The target was a YlbF family regulator from Campylobacterales, or possibly one domain of it: MNTVEMAYECACFKKSEYEAKKAFDNQQDAYNYANVLAELMNEEFCSTHQFVSQKTEDDNFIIGVFDNPNAGSCGTGSSDSSCDSGSCGC

The starting design was a helical minibinder of 87 residues: SLLIRRLRRLVARLARRFPYIRENAARVERMLRNAYSKKEAVDAELLILMMMRNIEQNGEALSEEDYRLRARIRATAREVIRRVRAQ

Co-folded model of the target and the binder:
Amino acid sequence: MNTVEMAYECACFKKSEYEAKKAFDNQQDAYNYANVLAELMNEEFCSTHQFVSQKTEDDNFIIGVFDNPNAGSCGTGSSDSSCDSGSCGC
Amino acid sequence: SLLIRRLRRLVARLARRFPYIRENAARVERMLRNAYSKKEAVDAELLILMMMRNIEQNGEALSEEDYRLRARIRATAREVIRRVRAQ
């Protein structure tokens, strides 16, 4: 049994119908499910977060949630007061 | 609905060609027959995308029609998410 689990449930994920944890009979299914889910979230959710599937020591998968350093497409790493137009919060 | 019937036909077609997905295909077929809620439909669609990825990783090519259905699944998921977020 191999699981896919969200490391953190951001606001967009909480509004989705996606499950935070799901179990599979084998590692290949869990791997492909994790990659499909991460890929869809990167496409469907705002650009504020990046989602990355990660394999654990127990042959399970956790989808990591990371801040996108260039969220909002303005390149605003230092003065970001208004460039979050592509985010969930703009 | 018409999309659900096309998805059920897709799943059946894949299960005949690729025996190693048969257990997952049977699960998804039952889910598509009983999908009364948005959550159940989303779960089934994710599993279909997973199965298609498994097939491609085994070096198999899918038909042009199968790829068009995959694109429709992804577009449907985006539309659902947009509607929820707009509320």

The site combined a hydrophobic patch, formed by target Tyr18, Phe24, Tyr33, Val36, Leu37 and Leu40, with a polar, largely acidic border that included Glu17, Glu19, Asp29, Asn32, Glu39, Glu43 and Glu44. The binder laid its third helix across this patch, with salt bridges from its second and fourth helices alongside. Nothing was measured in a laboratory; every structure and outcome was computed. Each candidate was made by mutating the current lead, the best binder up to that point.

The first candidate carried arginine in place of Lys39 and isoleucine in place of Val80. The pair amounted to a predicted downgrade to binding. Lys39 had rested against target Glu17 and Glu19, forming a salt bridge with the latter, whereas arginine made only a hydrogen bond to the Glu17 backbone. Position 80 had no lasting target contact, so the lost bridge was the likelier cause, though it was not isolated.

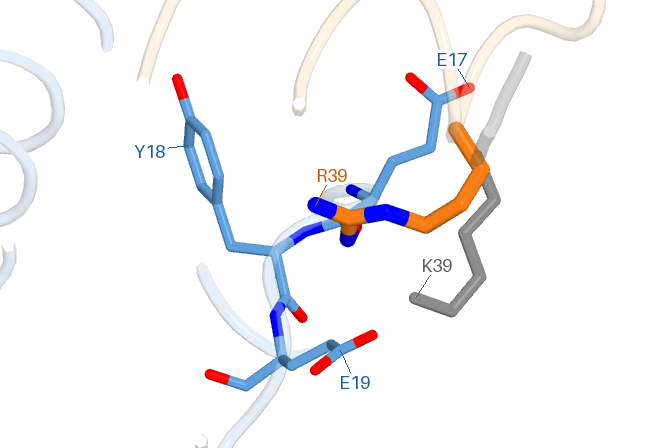
Arginine in place of Lys39 near target Glu17, Tyr18 and Glu19, with the old side chain gray, the new one orange and the target's residues blue. These views use one predicted model apiece and draw its polar contacts as dashes; the description keeps to bonds found in a majority of the models.

Glycine in place of Asp43, with arginine in place of Leu46, yielded a binder predicted to grip far less firmly than the current lead. No reliable binding arrangement emerged. Removing Asp43 might have eased repulsion from target Glu19, but glycine tends to weaken helices, and arginine brought charge to where leucine had nestled among target Tyr18, Tyr33 and Leu37.

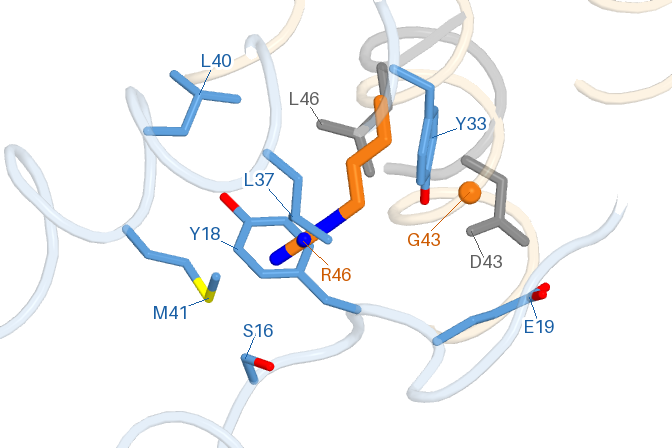
Arginine in place of Leu46 and glycine in place of Asp43, overlaid on the earlier design's pose near target Tyr18, Glu19, Tyr33 and Leu37.

Against the current lead, methionine in place of Leu46 with phenylalanine in place of Arg53 was predicted to leave binding about unchanged. Methionine gave up target Tyr18 but reached Val36 and Leu40. Phenylalanine added target Tyr31, while binder Gln57 lost its hydrogen bond to target Asn32. Gains and losses may have cancelled, and neither mutation was kept.

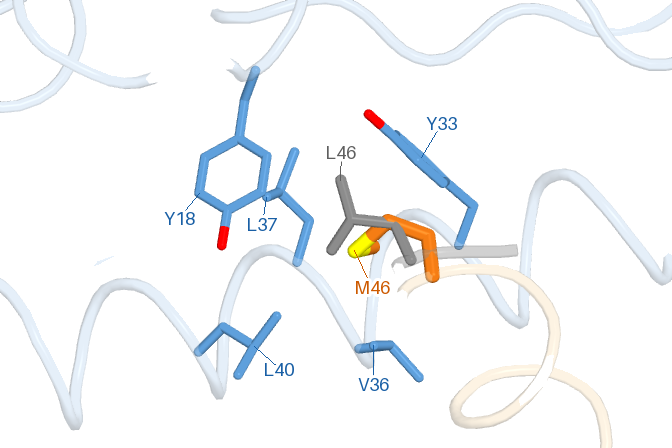
Methionine in place of Leu46, with target Tyr18, Tyr33, Val36, Leu37 and Leu40.

Phenylalanine in place of Asn24, with methionine in place of Lys39, was a large downgrade to predicted binding. The binder could not be placed with confidence. Asn24 had only grazed target Asp29, whereas Lys39 had supplied a salt bridge to target Glu19 that uncharged methionine could not form. Either mutation might have contributed.

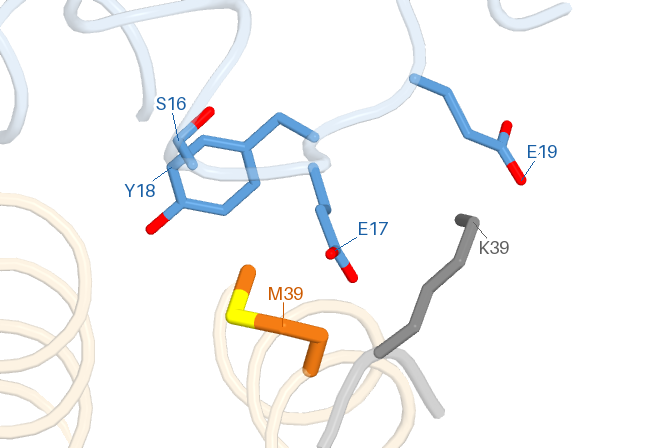
Methionine in place of Lys39, with target Ser16, Glu17, Tyr18 and Glu19.

Threonine in place of Arg53 gave a binder expected to hold the target less firmly. The long arginine had lain along target Asn32, Asn35 and Val36, but threonine reached only Asn32. The shorter side chain apparently left too much of this target helix uncovered.

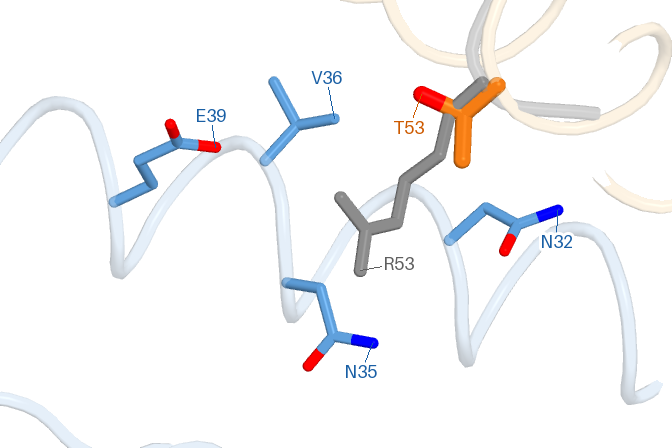
Threonine in place of Arg53, with target Asn32, Asn35, Val36 and Glu39.

Asparagine in place of Val42, with valine in place of Gln57, was predicted to make a much poorer binder. Asparagine kept target Tyr18 but exchanged packing against Glu17 for a hydrogen bond to the Ser16 backbone. Valine at 57 lost the hydrogen bond to target Asn32 and merely brushed the surface. New contact between binder Glu45 and target Leu40 evidently did not compensate.

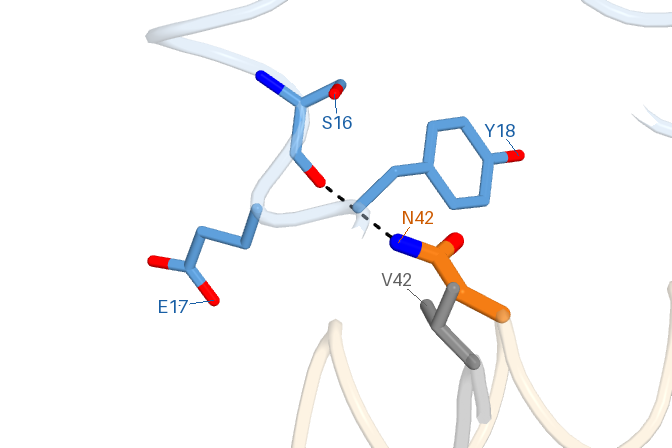
Asparagine in place of Val42, with target Ser16, Glu17 and Tyr18.

Leucine in place of Ser37, with isoleucine in place of Leu46, was a predicted upgrade to binding, and this candidate became the current lead. Position 37, in a loop, had no stable target contact before or after. Isoleucine retained target Tyr18 and Tyr33 but released Leu37. Elsewhere, binder Tyr20 and Asn58 gained hydrogen bonds to target Asp29 and Gln28 respectively, and binder Glu45 met target Leu40. The branched isoleucine may have seated the helix more favorably, although neither mutation could be credited alone.

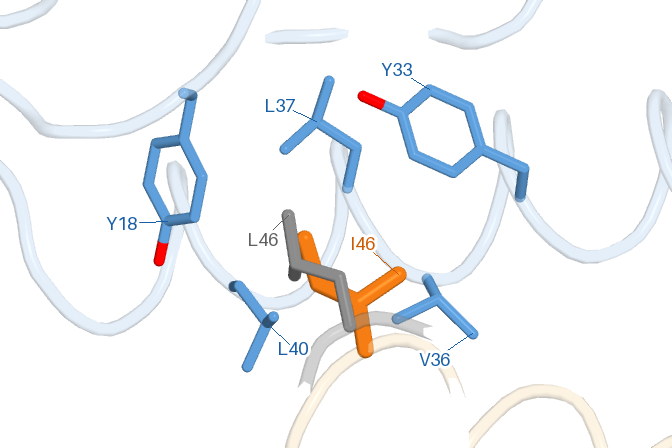
Isoleucine in place of Leu46, with target Tyr18, Tyr33, Val36, Leu37 and Leu40.

Phenylalanine in place of Arg53 yielded a binder modelled to grip less firmly than the new lead. The ring added target Tyr31 and Val36 but could not reproduce arginine's hydrogen bond to Asn32. Binder Tyr20 gained a bond to that asparagine, yet binder Glu45, Met50 and Gln57 lost their respective interactions with target Leu40, Phe24 and Gln28. Broader local packing seemed to come at the neighbors' expense.

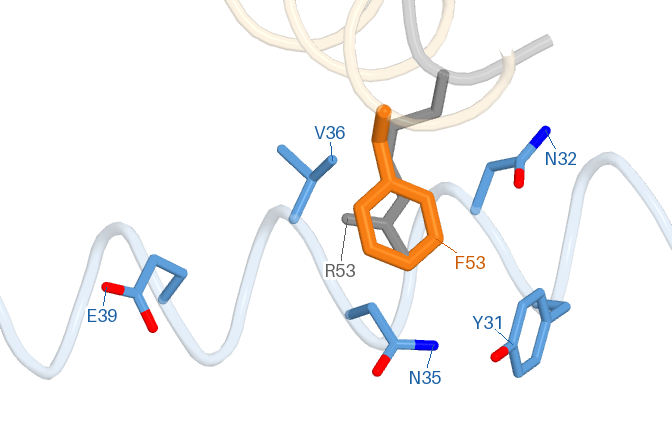
Phenylalanine in place of Arg53, with target Tyr31, Asn32, Asn35 and Val36.

Against the current lead, isoleucine in place of Met52 was predicted to leave a far poorer binder. Neither side chain steadily touched the target, so direct contacts did not explain the result. Binder Gln57 gained target Tyr31, but binder Arg53, Asn58 and Arg85 lost hydrogen bonds across the interface, perhaps because branching near the backbone disturbed the third helix.

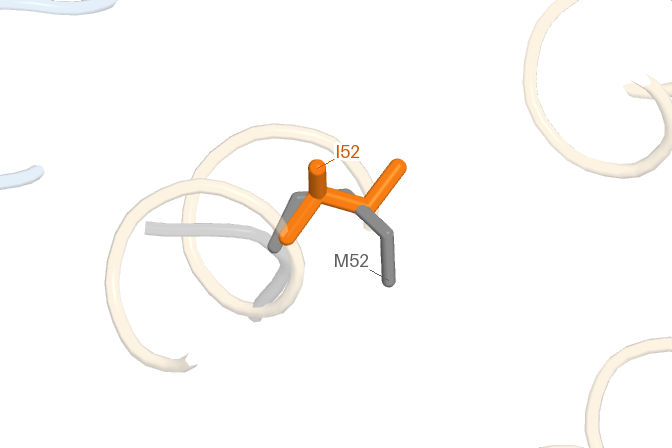
Isoleucine in place of Met52, with no target residue near enough to be drawn.

Histidine in place of Tyr20, with threonine in place of Arg53, was a steep downgrade to computed binding. Histidine lost the hydrogen bond to target Asp29, and threonine lost both the bond to target Asn32 and contact with Asn35. The binder shifted, giving up packing at target Glu17 and Glu19 and bringing its Glu23 and Arg27 near like charges on target Asp25 and Lys22. The lost bonds may have helped hold it in register.

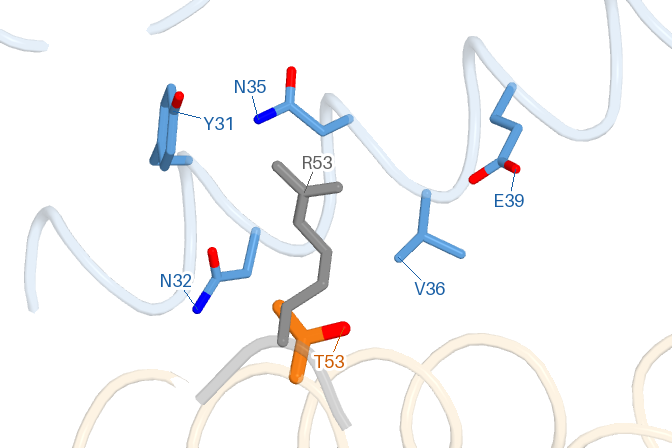
Threonine in place of Arg53, with target Tyr31, Asn32, Asn35 and Val36.

Histidine in place of Val42 produced a binder with a weaker predicted grip. Like valine, it lay against target Glu17 and Tyr18. Despite some added packing elsewhere, binder Lys39 no longer packed against target Glu19, and binder Arg53 and Arg85 lost hydrogen bonds to target Asn32 and Tyr18. The ring was possibly too bulky to fit without displacing other contacts.

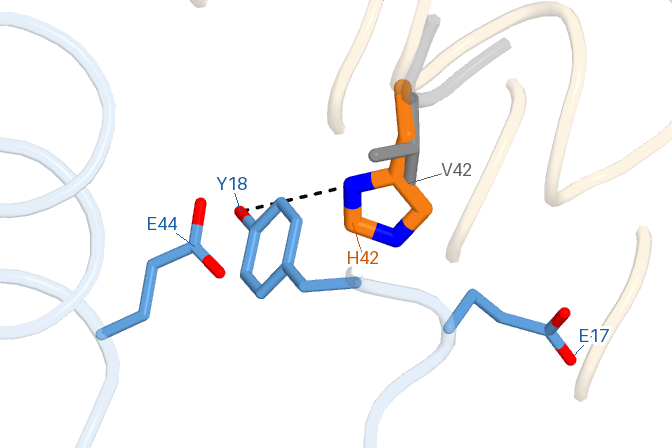
Histidine in place of Val42, with target Glu17, Tyr18 and Glu44.

Threonine in place of Lys38, with phenylalanine in place of Ile46, was predicted to leave the binder much poorer. Threonine still touched target Glu17 but offered it no positive charge. Phenylalanine spread beyond target Tyr18 and Tyr33 onto Val36, Leu37 and Leu40, while binder Arg85 lost its hydrogen bond to target Tyr18. Whichever mutation did the harm, more hydrophobic contact was no guarantee of improvement.

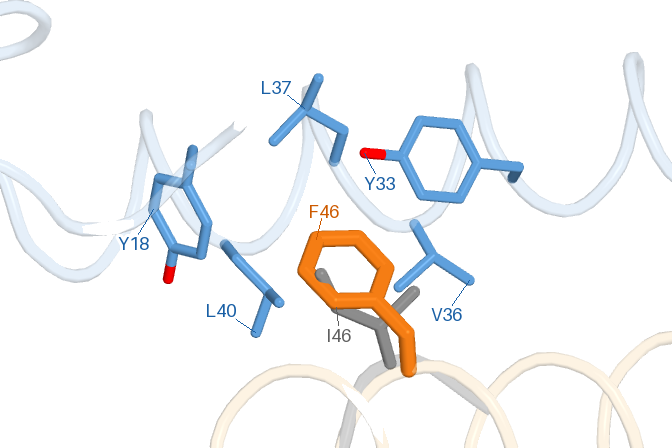
Phenylalanine in place of Ile46, with target Tyr18, Tyr33, Val36, Leu37 and Leu40.

Arginine in place of Met50, with histidine in place of Arg74, counted as a major predicted downgrade. No trustworthy complex was obtained. Met50 had fitted among target Phe24, Asp29, Asn32 and Tyr33, where a charge would probably be costly to bury. Arg74 had paired with target Glu39 and Glu43, a role that mostly neutral histidine was unlikely to fill.

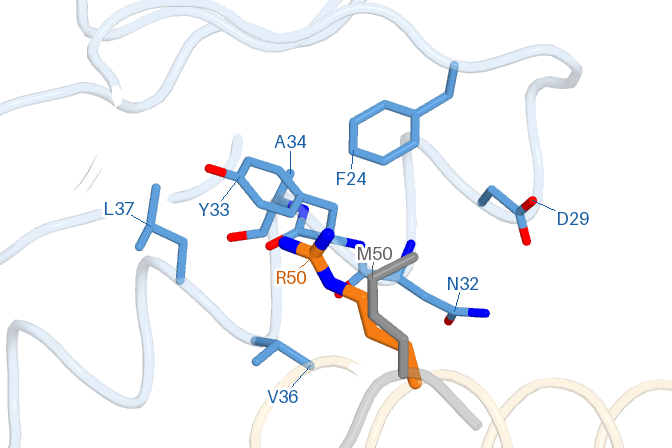
Arginine in place of Met50, overlaid on the earlier design's pose near target Phe24, Asp29, Asn32 and Tyr33.

Tryptophan in place of Arg53, with methionine in place of Arg85, yielded a binder expected to grip far less firmly. Its position on the target was uncertain. Arg53 had hydrogen-bonded to target Asn32, and Arg85 had bridged target Glu17 and Glu44 while bonding to Tyr18. Uncharged, hydrophobic replacements presumably suited these polar partners poorly.

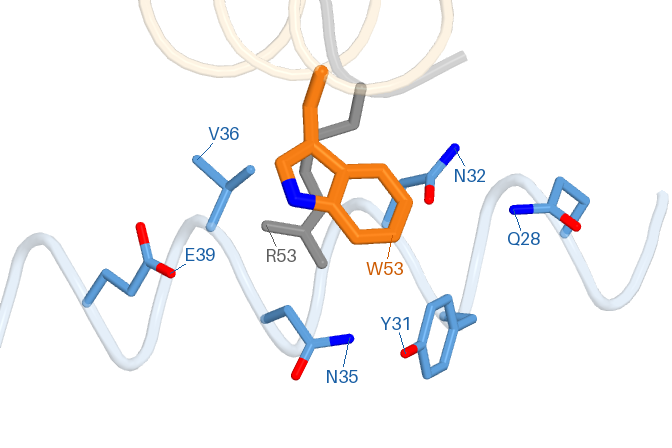
Tryptophan in place of Arg53, with target Tyr31, Asn32, Asn35 and Val36.

Against the current lead, tyrosine in place of Arg78 with asparagine in place of Arg85 was predicted to make a far poorer binder. Again there was no dependable placement. Arg78 had leaned on target Leu40 and, like Arg85, formed a salt bridge with target Glu44. Removing both charges probably loosened the fourth helix from the acidic border.

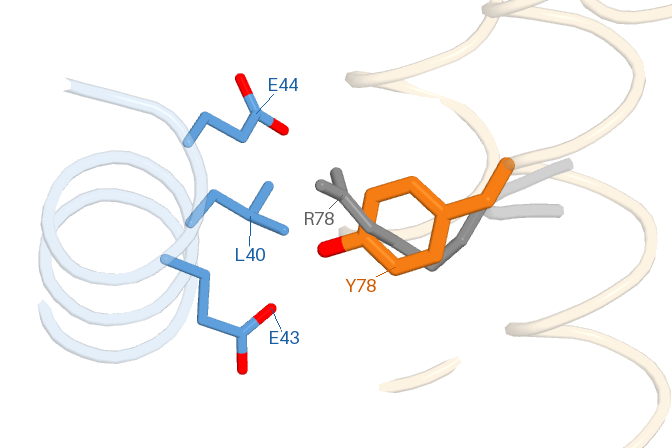
Tyrosine in place of Arg78, overlaid on the earlier design's pose near target Leu40, Glu43 and Glu44.

Aspartate in place of Lys38 was a large downgrade to modelled binding. Lysine had rested against target Glu17, whereas the short, negative aspartate kept no regular contact, plausibly because the acids repelled each other. Binder Tyr20, Arg53 and Arg85 also lost hydrogen bonds to the target.

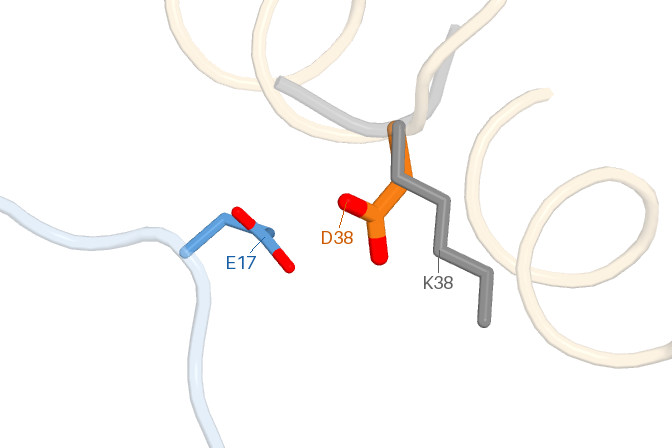
Aspartate in place of Lys38, with target Glu17.

Arginine in place of Glu45 yielded a binder predicted to grip more firmly, and it became the current lead. Glutamate had touched target Leu40 but sat near the like charge of Glu44. Arginine formed a salt bridge with that same glutamate, apparently turning repulsion into attraction. Binder Ile46 also reached target Val36, and binder Asn54 gained a hydrogen bond to target Gln28.

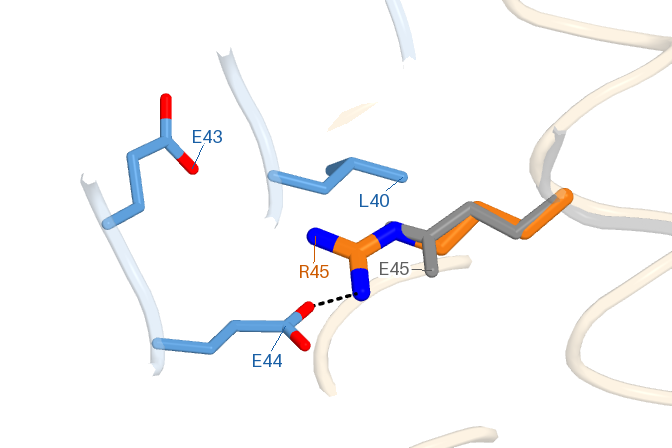
Arginine in place of Glu45, with target Leu40, Glu43 and Glu44.

Against this lead, alanine in place of Val28 with phenylalanine in place of Arg53 was predicted to leave a much poorer binder. Position 28 made no persistent target contact either way. Phenylalanine touched target Asn32 and Val36 but lost Asn35 and the hydrogen bond to Asn32. The binder shifted, its Arg27 and Arg30 bridging to target Asp29 and Asp25 as its Lys38 and Lys39 lost their packing on the target loop bearing Glu17 and Glu19.

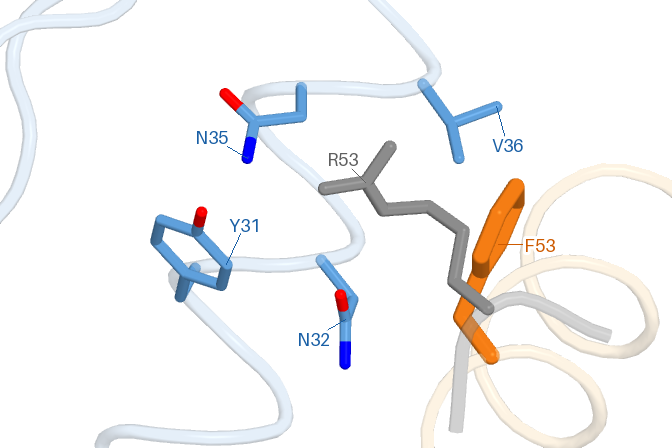
Phenylalanine in place of Arg53, with target Tyr31, Asn32, Asn35 and Val36.

Phenylalanine in place of Arg53, made alone on the same lead, was a large predicted downgrade. The binder again shifted, with the same gains and losses, so the alanine had not been needed for the decline. The ring had been tolerated alongside Met46 in the starting design, where Arg53 made no hydrogen bond to target Asn32. Arginine thus seemed harder to replace once that bond had formed.

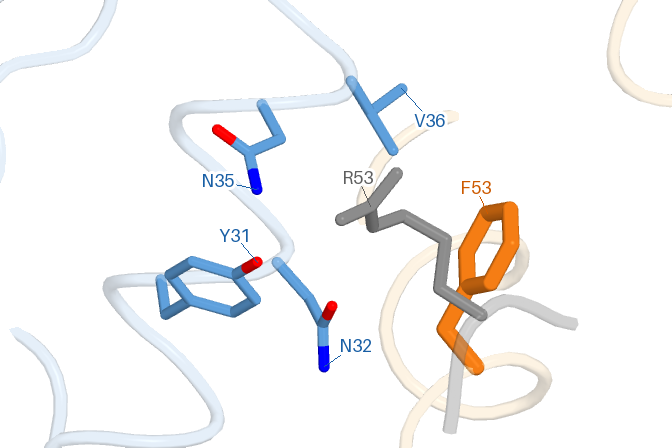
Phenylalanine in place of Arg53, beside target Tyr31, Asn32, Asn35 and Val36.

The best design overall carried leucine in place of Ser37, arginine in place of Glu45 and isoleucine in place of Leu46. Its interface was modelled with confidence, and it was predicted to bind far better than the starting design. Its sequence was: SLLIRRLRRLVARLARRFPYIRENAARVERMLRNAYLKKEAVDARILILMMMRNIEQNGEALSEEDYRLRARIRATAREVIRRVRAQ

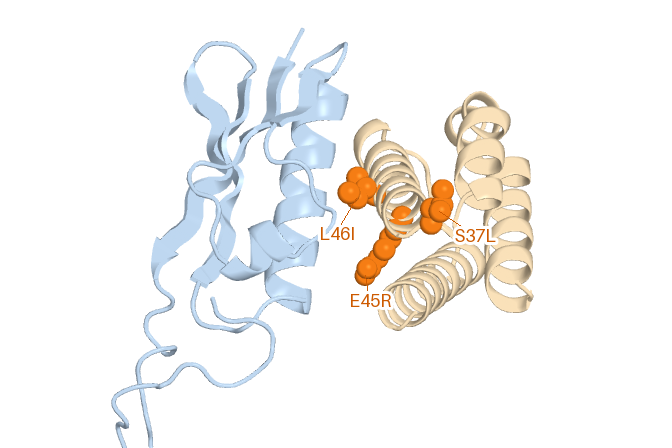
The whole final complex, with the target pale blue, the binder pale orange and the side chains that differ from the start as orange spheres.

For this target, the predictions favored a helix with moderately sized hydrophobic side chains at its center. Binder Val42, Ile46, Leu49 and Met50 covered target Tyr18, Phe24, Tyr33, Val36 and Leu40. Around them the preference was for long, positive side chains: binder Lys38 and Lys39 beside target Glu17 and Glu19, and binder Arg45, Arg74 and Arg85 facing target Glu44, Glu39 and Glu17. Hydrogen-bonding side chains completed the interface, with binder Arg53, Asn54 and Gln57 engaging target Gln28 and Asn32.

The predictions disfavored acids at binder positions 38 and 45, histidine at 42, and a short or aromatic residue at 53. Candidates with arginine in the hydrophobic center, phenylalanine at 46 or fewer arginines on the fourth helix also fared badly, although those mutations were tried only in pairs. Met52 was better retained than changed to isoleucine, a reminder that predicted binding could depend on a residue with no steady hold on the target.